Target, a phage head closure protein from Pedomonas (possibly one domain of it): MTGAEFLGRMRERVTFEAFTGLDDGLGGVTRGWRRVANGWAAIEMVAVKEETVAQQHARAIRYRLVARKPPGLNPGWRVRWRNRLLGITALADVDGRPELVLLQAREETVS

Starting binder: SAEDLSERDRREVRRRIEEVFEEARRRGAFDSRTLDRLLDIFNRFDIPPPEPLVNFPVIPRLSRDQREYRDELWRELEDSLDEFERRRR

The site on the target comprised a helical stretch from Ala4 to Gly8, the adjoining Met10, strand residues including Arg13, Asn38, Trp40 and Arg68, and a loop from Gly96 to Glu99. The binder met it with its second and third helices and neighbouring loops. All structures and binding effects reported here were predicted, not measured.

## Candidate 1

N43L in the binder was expected to lower affinity sharply. Asn43 had hydrogen-bonded to target Arg13 and the backbone of Asn38. A leucine side chain cannot make such bonds, which may explain why no reliable complex emerged.

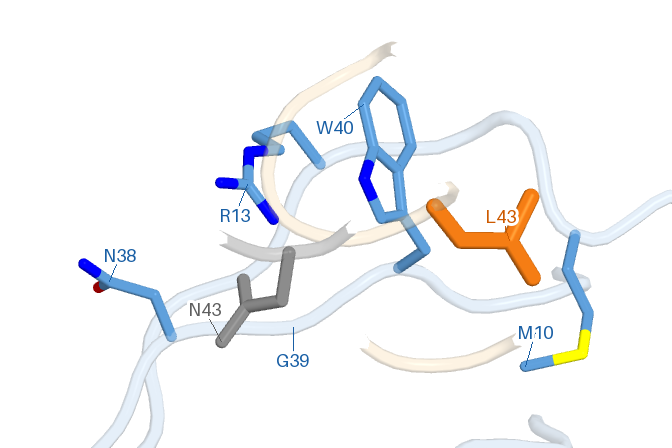
N43L overlaid on the earlier pose near Arg13 and Asn38, with the old side chain gray, the new one orange and target residues blue. In every panel, a dashed line is a polar contact in that particular model; the discussion ignores those that don't recur across predictions.

## Candidate 2

The F42I, P48K, N55R and P57D variant was predicted to bind far less tightly than the running best. Phe42 and Pro48 had contacted target Trp40, while Asn55 and, marginally, Pro57 had met Arg97. The variant's placement was uncertain, and no single substitution could be blamed.

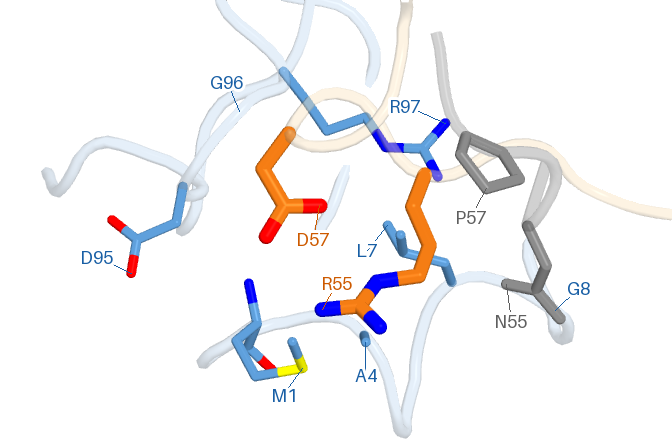
N55R and P57D overlaid on the earlier pose near target Gly8, Gly96 and Arg97.

## Candidate 3

The L35A variant showed much poorer predicted binding. Leu35 had rested against target Glu99. Shortening it to a methyl group probably removed useful packing, and no dependable binding mode was found.

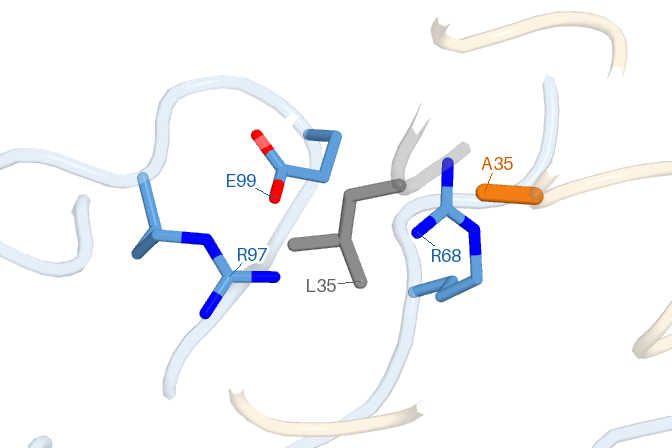
L35A with target Arg68, Arg97 and Glu99.

## Candidate 4

With V58P, the modelled association was stronger than in the running best. Val58 had only grazed target Gly96 and Arg97, whereas proline packed against Arg97, and binder Asp36 gained a backbone hydrogen bond to target Arg68. The ring may have steadied the loop in a suitable shape. V58P was carried forward.

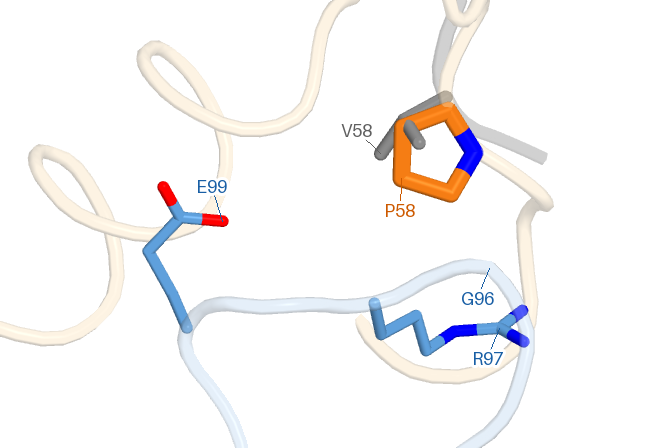
V58P with target Gly96 and Arg97.

## Candidate 5

L35Q was expected to reduce affinity greatly. Leu35 now lay against target Arg97, and the glutamine variant could not be placed reliably. Since neither a small nor a polar replacement served, the position appeared to need nonpolar bulk.

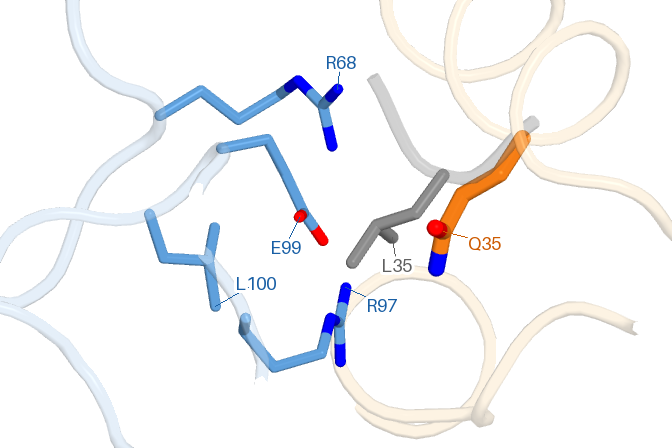
L35Q with target Arg97 and Glu99.

## Candidate 6

The I47G variant was predicted to bind much less tightly and had no well-defined pose. Ile47 had hydrogen-bonded to target Trp40 through its backbone. Glycine retains those atoms, so the side chain may have mattered for shaping the loop.

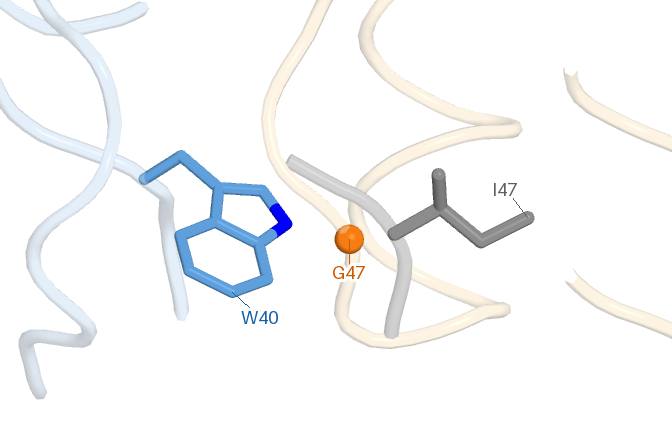
I47G overlaid on the earlier pose beside target Trp40.

## Candidate 7

The L39A variant showed far poorer computed binding, with no credible docked arrangement. Leu39 had packed against target Arg68. Arginine's long carbon chain offers a nonpolar surface, which alanine was probably too short to cover.

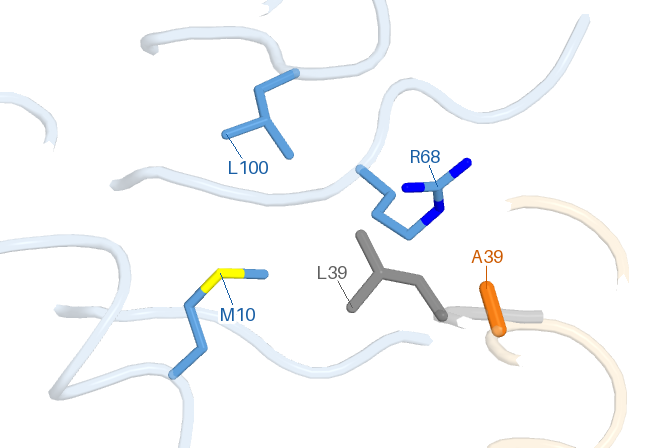
L39A with target Met10, Arg68 and Leu100.

## Candidate 8

With F42L, N55Q, E72R and E85D, the predicted association was stronger than in the running best. The side chain of Asn55 had hydrogen-bonded to the backbone of target Gly8. The longer glutamine reached the backbone of Ala4 instead, packed on Gly8 and kept its main-chain bond to Arg97.

Leu42 only brushed target Trp40, losing the backbone hydrogen bond of Phe42, and positions 72 and 85 made no lasting target contact. Gln55 was a plausible contributor, but its effect was not isolated. All four substitutions were carried forward.

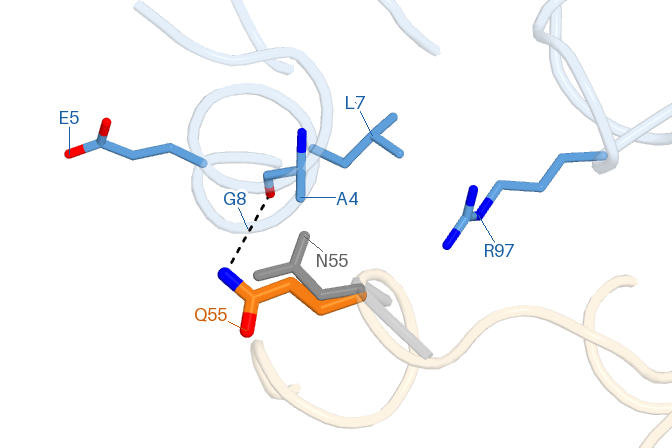
N55Q with target Ala4, Gly8 and Arg97.

## Candidate 9

P49L was expected to cause a large drop in affinity. Pro49 had nestled against target Met10 and Trp40, and the variant gave no trustworthy complex. Leucine is also nonpolar, so proline's compact shape or rigidity was probably what counted.

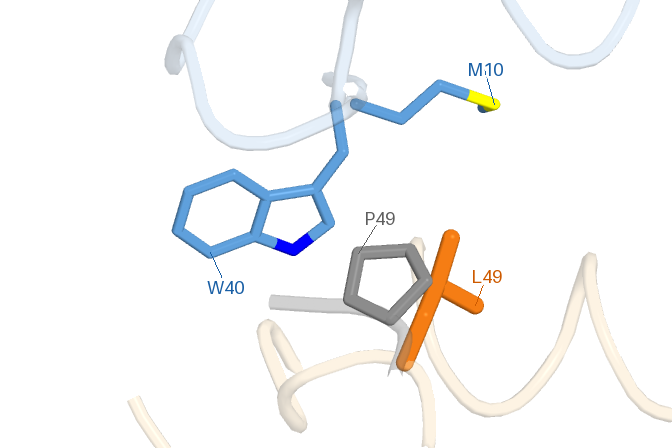
P49L overlaid on the earlier pose beside target Met10 and Trp40.

## Candidate 10

The L42A, E51R, Q55L and F56L variant was predicted to bind far less tightly. Leu55 packed on target Ala4 and Gly8 but lacked glutamine's hydrogen bond to Ala4, and binder Val54 lost its backbone bond to Arg97. Arg51 and Leu56 preserved their predecessors' contacts, while Ala42 gained a backbone bond to Trp40. The lost bonds may have mattered, though the substitutions could not be separated.

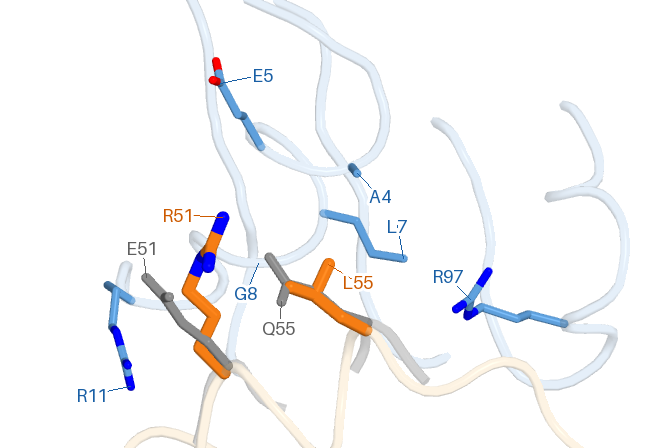
Q55L and E51R with target Ala4, Gly8 and Arg97.

## Candidate 11

The D36N, N43D, V54A and P58D variant showed much poorer predicted binding and could not be positioned with confidence. It removed the charge that paired Asp36 with target Arg68, altered the amide facing Arg13 and Asn38, trimmed the valine lying on Leu7, Gly8 and Met10, and replaced the proline against Arg97. Any of these could have contributed.

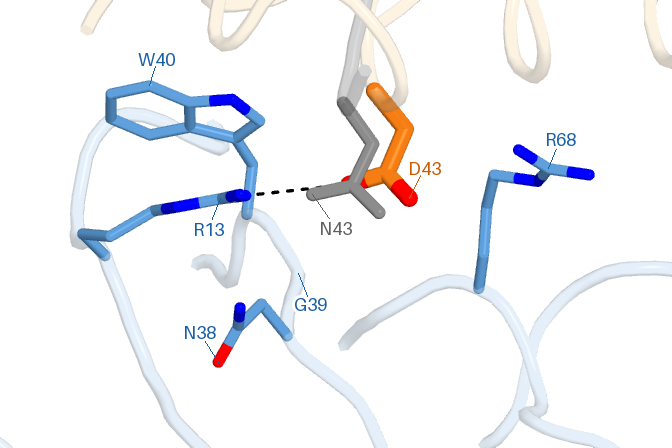
N43D with target Arg13, Asn38 and Gly39.

## Candidate 12

With D36R, the modelled association was far weaker than in the running best. Asp36 had formed a salt bridge and a backbone hydrogen bond with target Arg68 and packed on Glu99. No reliable pose remained, probably because charge reversal turned attraction to Arg68 into repulsion.

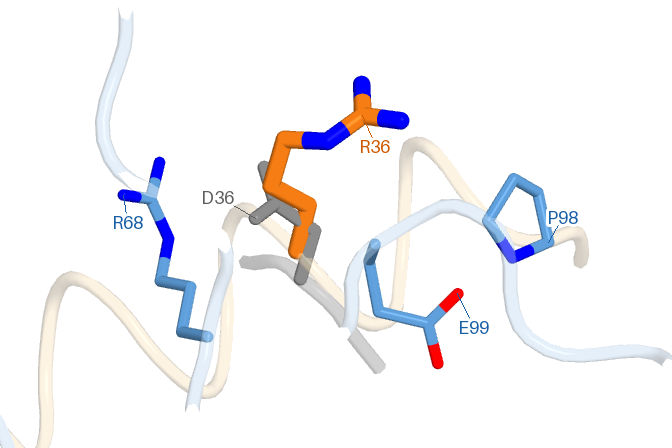
D36R with target Arg68 and Glu99.

## Candidate 13

I47L was expected to lower affinity substantially. The backbone hydrogen bond to target Trp40 survived, so the contacts did not explain the loss. Together with I47G, this suggested that the loop depended on isoleucine's particular branched shape.

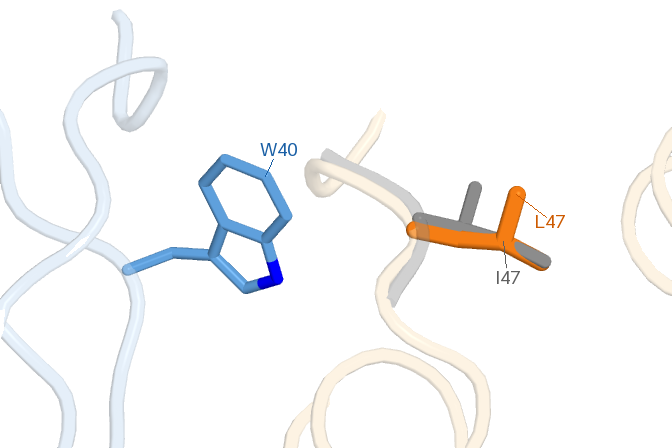
I47L beside target Trp40.

## Candidate 14

The P58I variant was predicted to bind less tightly than the running best. Isoleucine gave up proline's packing on target Arg97 and only skimmed Gly96 and Arg97, as the original valine had. This supported a role for the ring beyond simple hydrophobicity.

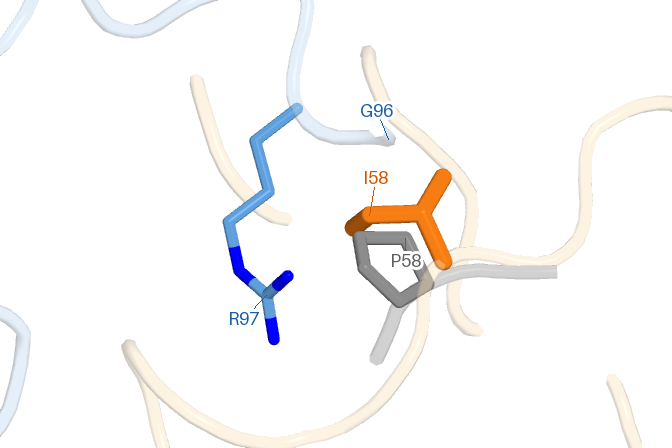
P58I with target Gly96 and Arg97.

## Candidate 15

The D46S variant showed much poorer computed binding. Asp46 had formed a salt bridge with target Arg13, whereas the short, neutral serine made only glancing contact with Arg13 and Trp40. Loss of the charge pair was the likely cause.

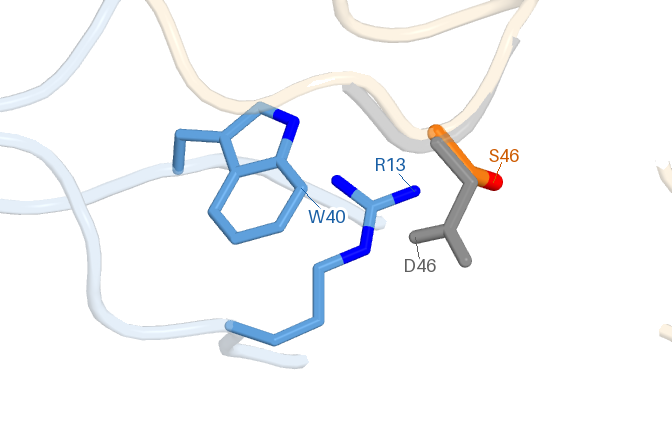
D46S with target Arg13 and Trp40.

## Candidate 16

With P52A, the predicted association was stronger than in the running best. Neither residue made steady contact with the target, but binder Ser32 gained a hydrogen bond to target Glu99, and Gln55 gained packing on Ala4. The effect was presumably indirect, perhaps a resettling of the third helix, where position 52 lay. P52A was carried forward.

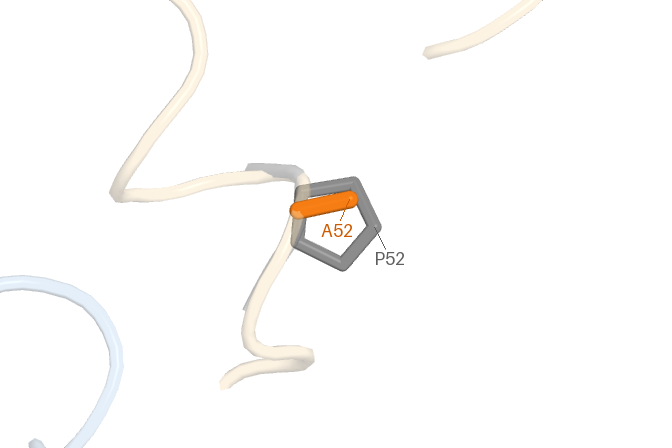
P52A, with no target residue near enough to be drawn.

## Candidate 17

N43D on its own was expected to reduce affinity markedly. Aspartate formed a salt bridge with target Arg13, but its hydrogen bond went to the backbone of Gly39 instead of Asn38. Elsewhere, binder Glu51 traded packing on target Gly8 for a salt bridge with Arg9, Val54 lost contact with Leu7, and the backbone bond to Arg97 passed from Val54 to Leu53.

The new charge pairs did not offset the predicted loss. Like leucine, aspartate lacks asparagine's side-chain hydrogen-bond donor, which may have kept the interface aligned.

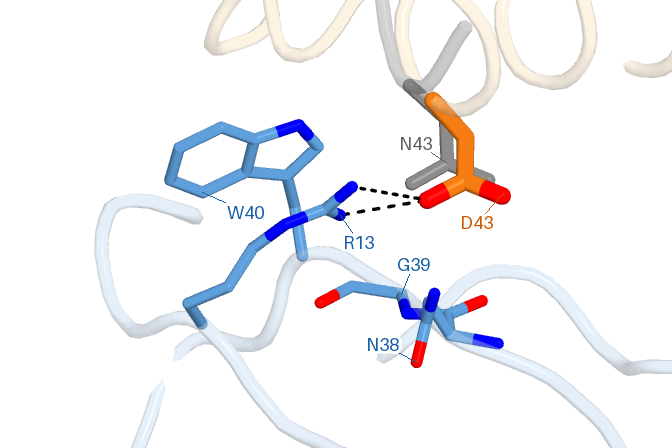
N43D with target Arg13, Asn38 and Gly39.

## Candidate 18

The D40K, I47A, V54Y and P57E variant was predicted to bind far less tightly. Lys40 replaced a salt bridge to target Arg68 with a like charge. Ala47 kept the backbone bond to Trp40, Tyr54 extended its packing to Leu100, and Glu57 packed on Gly96, but binder Leu35 lost contact with Arg97 and Gln55 with Ala4. Repulsion and the loss of Ile47 were both plausible causes.

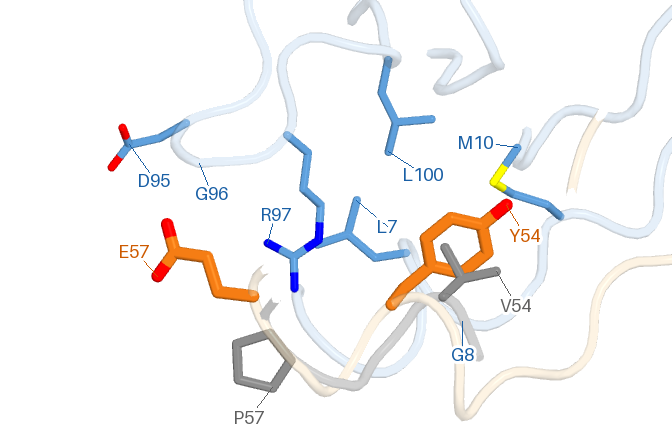
V54Y and P57E with target Leu7, Met10, Gly96 and Leu100.

## Candidate 19

The D36R, L42W, Q55E and P58Y variant showed far poorer predicted binding. Arg36 set a positive charge beside target Arg68, and Glu55 held none of glutamine's contacts. Binder Ser32, Leu35 and Asp40 also lost interactions. New hydrogen bonds from the backbone of Trp42 to target Trp40, and from Tyr58 to the backbone of Gly96 and Arg97, did not compensate. The result was consistent with D36R alone, though the other substitutions may have contributed.

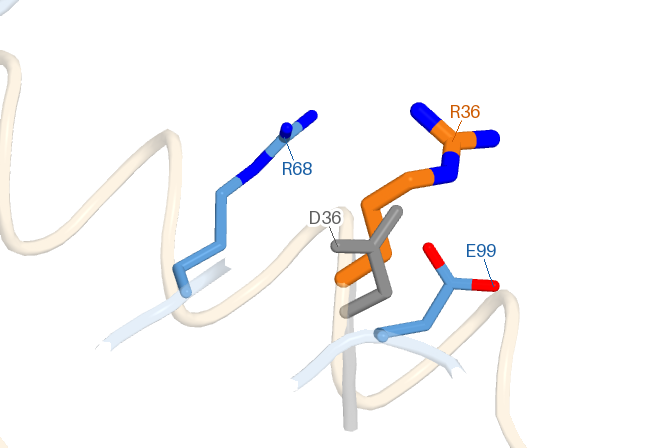
D36R with target Arg68 and Glu99.

## Final design and target preferences

The best design overall was candidate 16: SAEDLSERDRREVRRRIEEVFEEARRRGAFDSRTLDRLLDILNRFDIPPPEALVQFPPIPRLSRDQREYRDRLWRELEDSLDEFDRRRR

It carried F42L, P52A, N55Q, V58P, E72R and E85D. Its interface was modelled with confidence, and it was predicted to bind far better than the starting binder.

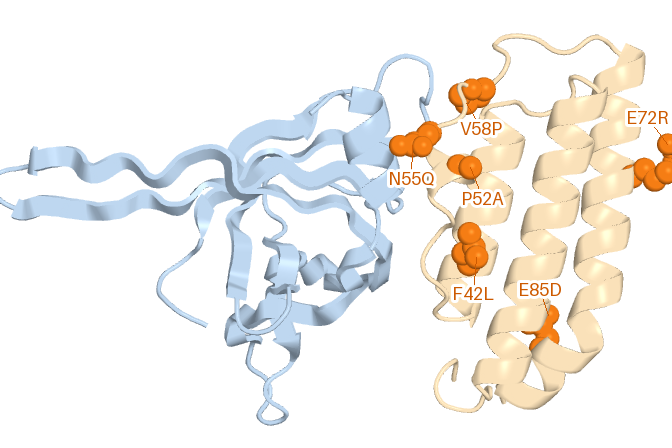
The final complex, with the target pale blue, the binder pale orange and side chains that differ from the start as orange spheres.

The predictions favored acidic binder residues opposite the target's arginines: Asp36 at Arg68 and Asp46 at Arg13. Asp40 also paired with Arg68, although it was never varied alone. Position 43 was best served by a neutral amide linking Arg13 and the Asn38 backbone.

Nonpolar packing was favored from Leu35 on target Arg97, Leu39 on Arg68 and Pro49 on Met10 and Trp40, with Ile47 in the loop beside Trp40. Proline at 58 suited Arg97, and alanine was preferred to proline at 52. Val54 on target Leu7 and Met10, and Gln55 on Ala4 and Gly8, completed this face while bonding to Arg97 through their backbones, but were tested only in combination.

The predictions argued against positive charge near target Arg68, removal of the charge at 46, smaller or polar replacements for the packing leucines, and even conservative substitutions at 43 and 47.